Interviewer: What surface does this nanobody cover on its target, a DUF2508 domain-containing protein from Paenibacillus sp. IHBB 10380?

The target sequence is MKKTWNSWFKKELEEERAEKRSLYTEVLRARARWEEAVMYFEEASGVEEIDYAIHMLEAAEIKYQMYLKQAKKIGLDRSQIYDVEESAV

The starting nanobody, numbered sequentially along its chain, is QVQLQESGGGLVQAGGSLRLSCAASGRSIRFYTVGWFRQAPGKEREFVAAISPGDGSTYDADSVKGRFAISRDNAKNTVYLQMNSLKPEDTAVYYCAATDYINIVRDPEDYDYWGQGTQVTVSS

Designer: It covers a helical face where the target's W34, V38, Y64 and L68 lie among polar residues such as R31, E35, E61, Q65, K72 and R78. All structures and outcomes here are computed predictions, and real binding may differ.

Interviewer: The first design makes D55G in CDR2, where the aspartate has no stable target contact. What happens?

Designer: It is neither a better nor a poorer predicted binder, so the parent, our best design so far, stays. Glycine makes no stable contact either.

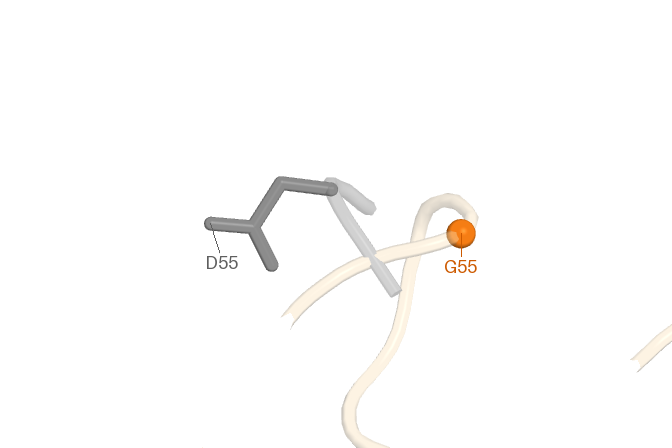
D55G with the old binder laid onto the new pose and no target residue near enough to draw; close-ups show old side chains gray, new ones orange and target residues blue. Only one of the repeated predictions is pictured each time, with dashes for its possible hydrogen bonds; the text follows the consensus of the predictions, so the two can differ.

Interviewer: And T99S in CDR3, where threonine grazes the target's R78?

Designer: This is a better predicted binder and becomes the parent. Serine has no lasting target contact, and the binder's D100 loses its salt bridge to the target's R31. The contacts don't explain the gain.

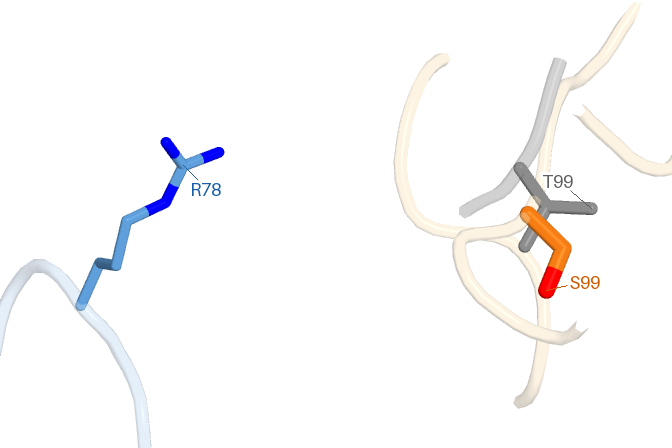
T99S beside the target's R31-binding loop neighbour R78.

Interviewer: In CDR1, F31 lies against the target's W34, E35, V38 and M39, and its backbone hydrogen-bonds to the target's R31. What does F31V do?

Designer: It gives a poorer predicted binder. Valine keeps the hydrogen bond and the contacts with W34 and E35, but misses V38 and M39. Its short side chain, branched next to the backbone, may fit this spot less well.

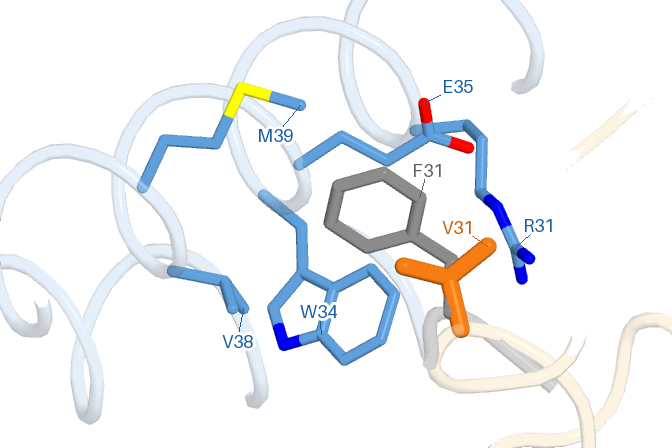
F31V with the target's R31, W34, E35, V38 and M39.

Interviewer: What about P53F, at the CDR2 proline resting on the target's W34?

Designer: That design is a poorer predicted binder, with no reliable placement on the target. Proline's compact ring may suit the space beside W34, or hold the loop in shape.

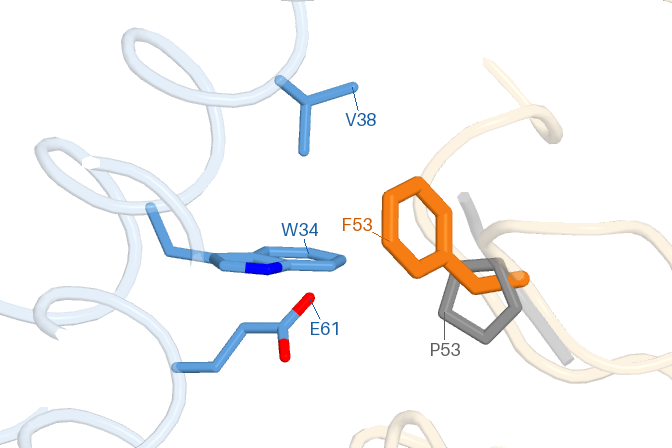
P53F with the target's W34, V38 and E61.

Interviewer: I102 in CDR3 nestles among the target's W34, E61, Y64 and Q65. How does I102P fare?

Designer: It is a far poorer predicted binder, and its pose is uncertain. Proline restricts the backbone and removes an amide hydrogen, so it plausibly distorts the loop at this pocket.

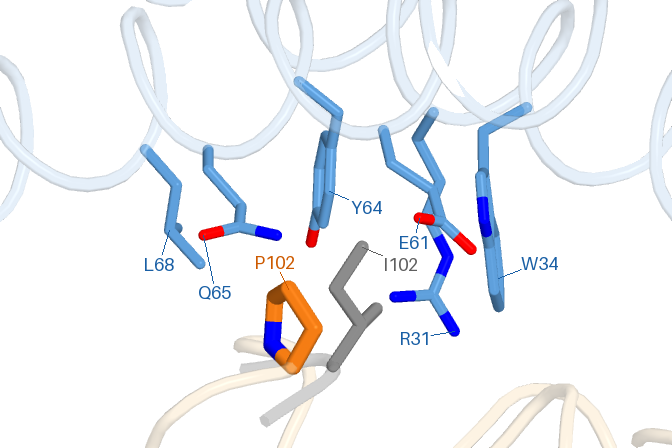
I102P laid onto the earlier pose, with the target's R31, W34, E61, Y64, Q65 and L68.

Interviewer: Y32 in CDR1 only brushes the target's R31. What comes of Y32L?

Designer: A poorer predicted binder. Leucine makes no stable contact. The binder's R27 now touches the target's R31, but the binder's F31 and D100 lose their backbone hydrogen bonds to that arginine, and F31 leaves the target's M39. The tyrosine may help position its neighbours.

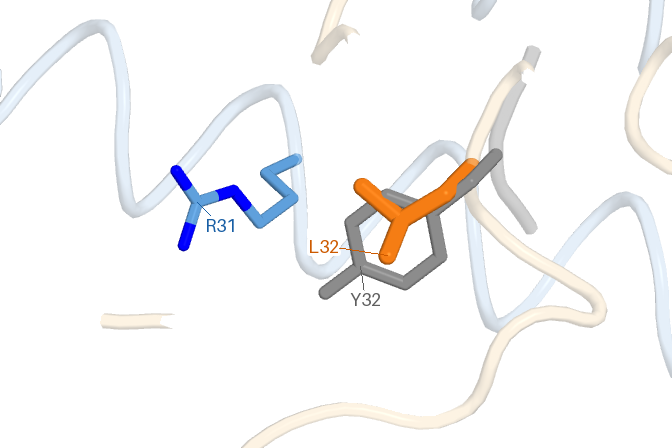
Y32L beside the target's R31.

Interviewer: How about I102Y, replacing the isoleucine between the target's W34, E61, Y64 and Q65?

Designer: The result is a much poorer predicted binder, lacking a dependable pose. An aromatic ring is probably too bulky for that space.

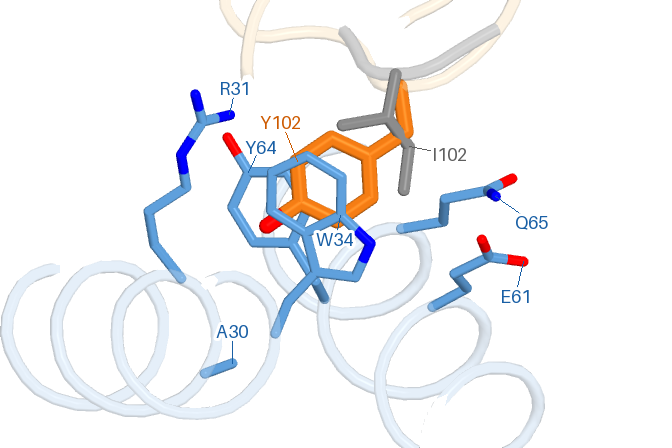
I102Y laid onto the earlier pose, with the target's A30, R31, W34, E61, Y64 and Q65.

Interviewer: Next door, the binder's Y101 leans on the target's L68 and K72. What does Y101T give?

Designer: A far poorer predicted binder, which cannot be placed with confidence. Tyrosine offers a broad face to leucine and to lysine's hydrocarbon stem, and threonine is likely too short to cover both.

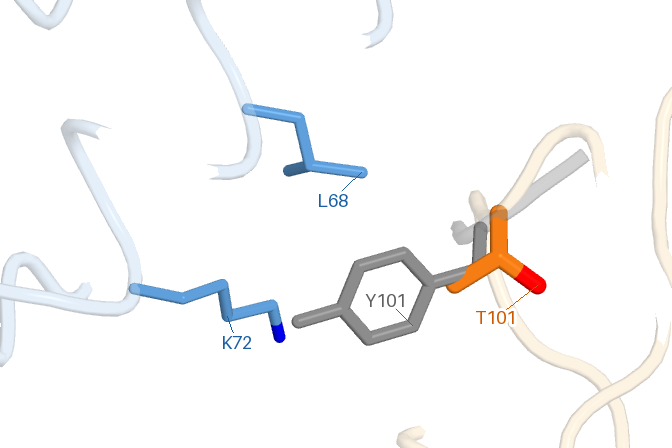
Y101T laid onto the earlier pose, with the target's L68 and K72.

Interviewer: The backbone of D100 in CDR3 hydrogen-bonds to the target's R31 and Y64. What happens with D100L?

Designer: It too is a far poorer predicted binder, with no trustworthy pose. Leucine could in principle make the same backbone bonds, so aspartate may matter for shaping the loop, or for its charge near the target's arginines.

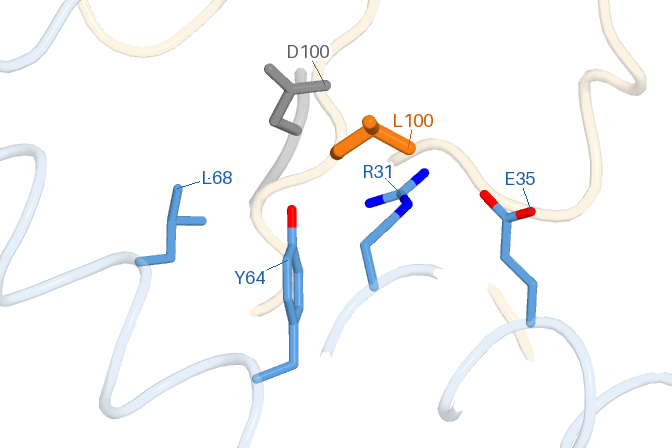
D100L laid onto the earlier pose, with the target's R31, E35, Y64 and L68.

Interviewer: And Y113T, at the end of CDR3, where tyrosine lightly touches the target's R78?

Designer: As a predicted binder it is about level with the parent, which stays. Threonine loses that touch, suggesting it contributes little.

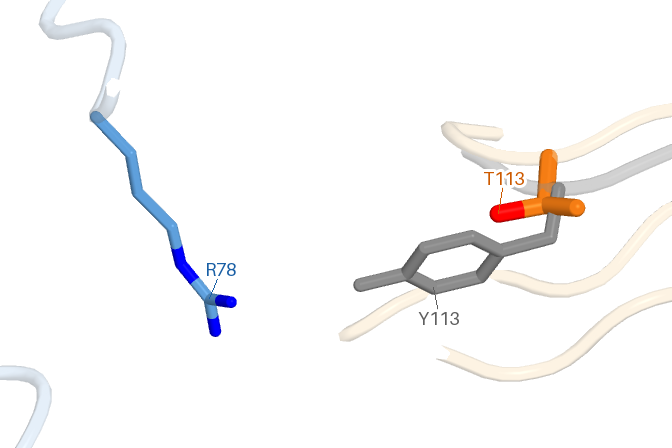
Y113T beside the target's R78.

Interviewer: Now F31L and I102L together. The phenylalanine covers the target's W34, E35, V38 and M39, and the isoleucine meets W34, E61, Y64 and Q65. How does the pair do?

Designer: It makes a better predicted binder, and both substitutions enter the parent. The binder's L31 keeps W34, E35 and the backbone bond to the target's R31, though not V38 or M39. L102 keeps isoleucine's partners and adds a backbone hydrogen bond to Q65. The binder's N103 also bonds to Q65, while D100 loses its backbone bond to R31. CDR3 may sit better against Q65, but neither substitution can be credited alone.

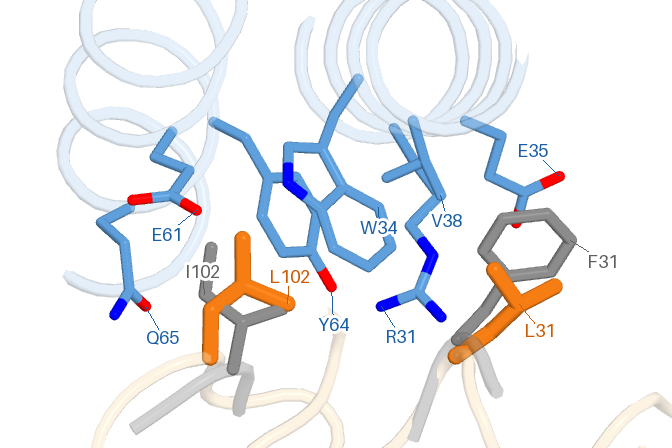
F31L and I102L with the target's R31, W34, E35, V38, E61, Y64 and Q65.

Interviewer: What if L102V shortens that new leucine in the pocket by the target's W34 and Q65?

Designer: It is a comparable predicted binder, so leucine stays. Valine keeps the same partners and the Q65 bond. Elsewhere, the binder's D100 regains its bond to the target's R31, and D112 forms a salt bridge with the target's R78 as Y113 loses a hydrogen bond there. The pocket seems to accept several modest aliphatic side chains.

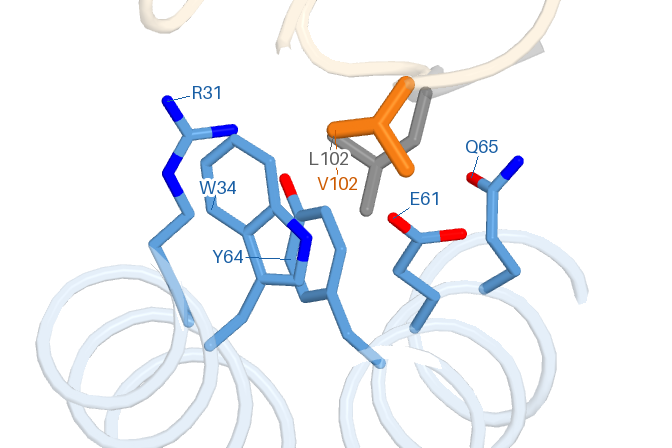
L102V with the target's R31, W34, E61, Y64 and Q65.

Interviewer: G54 in CDR2 has no stable contact with the target. What does G54I do?

Designer: It yields a better predicted binder and is carried forward. Isoleucine settles against the target's W34 and V38, probably burying hydrophobic surface that glycine cannot reach.

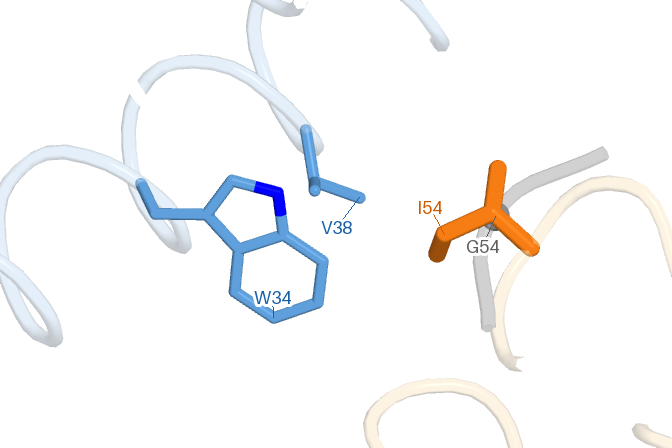
G54I with the target's W34 and V38.

Interviewer: What about D100S with L102F? The aspartate touches the target's L68 and bonds to Y64 through its backbone, while the leucine fills the pocket beside W34.

Designer: Together they give a much poorer predicted binder with no settled pose. Losing aspartate and adding a ring both echo earlier setbacks, but their effects can't be separated here.

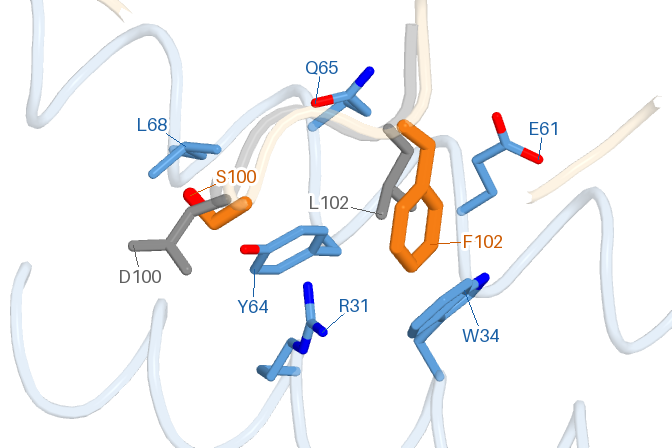
D100S and L102F laid onto the earlier pose, with the target's R31, W34, E61, Y64, Q65 and L68.

Interviewer: The binder's L31 contacts the target's W34 and E35, with a backbone bond to the target's R31. How does L31I compare?

Designer: It is a far poorer predicted binder, although isoleucine keeps those contacts. The binder's L102 loses its bond to Q65, while D100 regains one to R31. Isoleucine, like valine, branches next to the backbone, which may suit this position badly, but the contacts hardly explain so large a drop.

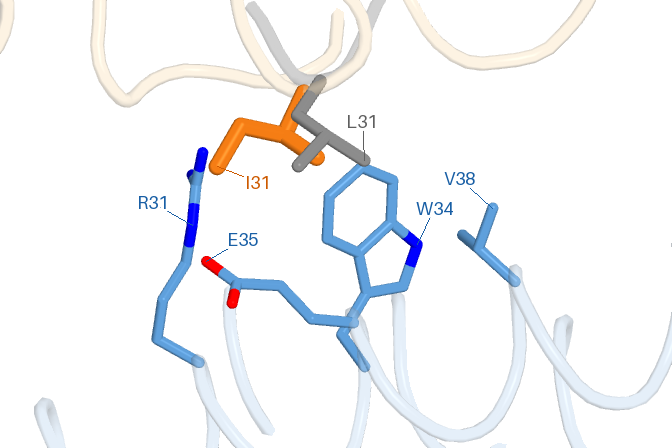
L31I with the target's R31, W34, E35 and V38.

Interviewer: And D100Y, replacing the aspartate that sits against the target's Y64 and L68?

Designer: This design is a much poorer predicted binder. Tyrosine touches the target's R31 and Y82, and its backbone bonds to R31 and Y64. But the binder's I54 shifts from W34 and V38 to E61, and Y101 leaves K72. New contacts from the binder's R30 to V38 and D112 to R78 evidently don't compensate. Again, aspartate may be what keeps the loop properly seated.

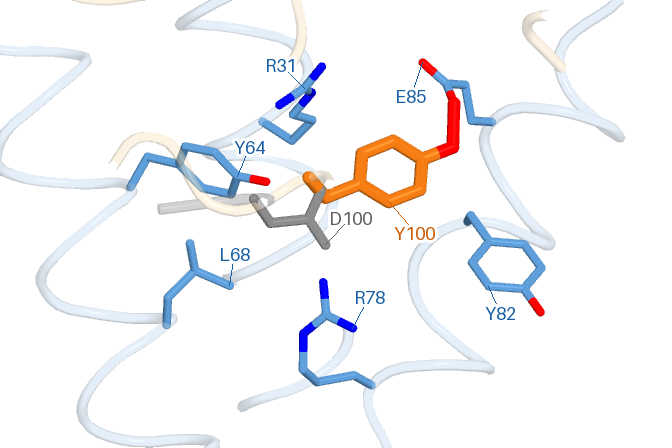
D100Y with the target's R31, Y64, L68, R78, Y82 and E85.

Interviewer: What does P53L do at the proline against the target's W34?

Designer: It produces a far poorer predicted binder, whose position is unresolved. Both leucine and phenylalanine fall short here, suggesting that proline's shape or rigidity matters more than hydrophobicity.

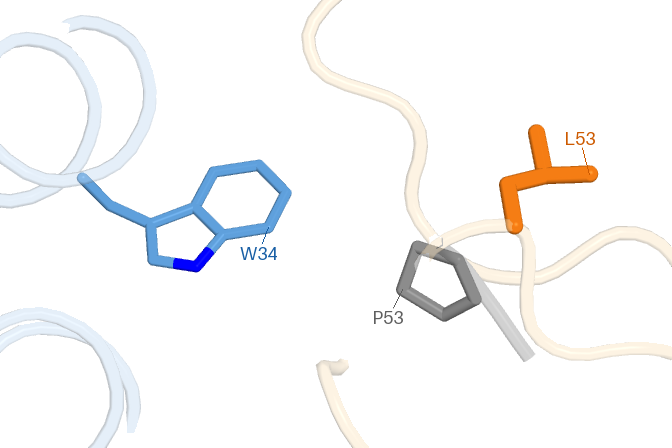
P53L laid onto the earlier pose, with the target's W34.

Interviewer: N103 in CDR3 hydrogen-bonds to the target's Q65. What about N103L?

Designer: That is a poorer predicted binder. Leucine only skims Q65, and the binder's D100 loses contact with the target's L68. Leucine's side chain cannot hydrogen-bond, which likely accounts for the decline.

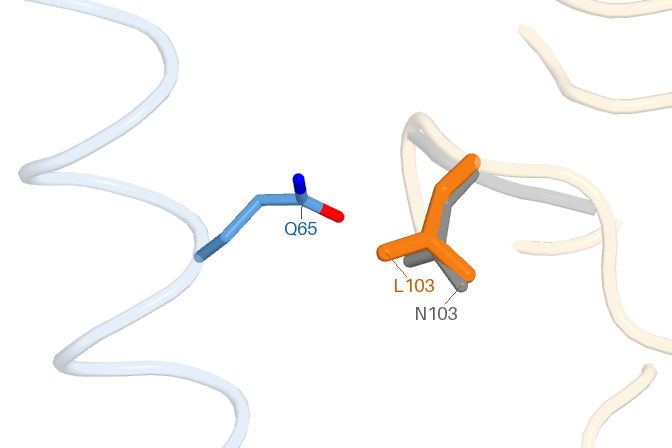
N103L beside the target's Q65.

Interviewer: Which design is best overall?

Designer: The one combining F31L, G54I, T99S and I102L. It is a far better predicted binder than the start, though confidence in its interface is only moderate.

Its sequence is QVQLQESGGGLVQAGGSLRLSCAASGRSIRLYTVGWFRQAPGKEREFVAAISPIDGSTYDADSVKGRFAISRDNAKNTVYLQMNSLKPEDTAVYYCAASDYLNIVRDPEDYDYWGQGTQVTVSS

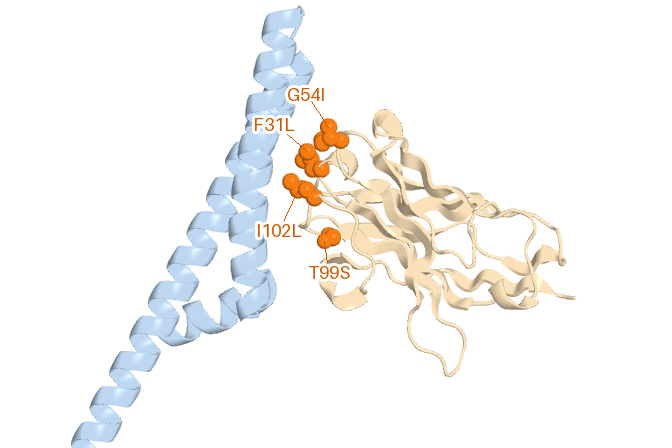
The final complex, with the target pale blue, the binder pale orange and side chains differing from the start as orange spheres.

Interviewer: So what does this target want from a binder?

Designer: The predictions favor compact nonpolar side chains around the target's W34: the binder's leucine at 31, proline at 53, isoleucine at 54, which also reaches V38, and leucine or valine at 102. In CDR3, they favor small serine at 99, aspartate at 100 beside the target's Y64, tyrosine at 101 across L68 and K72, and asparagine at 103 to bond with Q65. Around the rim, the binder's R27, R30 and D112 form salt bridges with the target's E35, E42 and K72, though their importance is untested.

The predictions disfavor valine or isoleucine at the binder's position 31, larger side chains at 53, proline or an aromatic ring at 102, and the replacements tried for Y32, D100, Y101 and N103. Positions 55 and 113 appear more forgiving.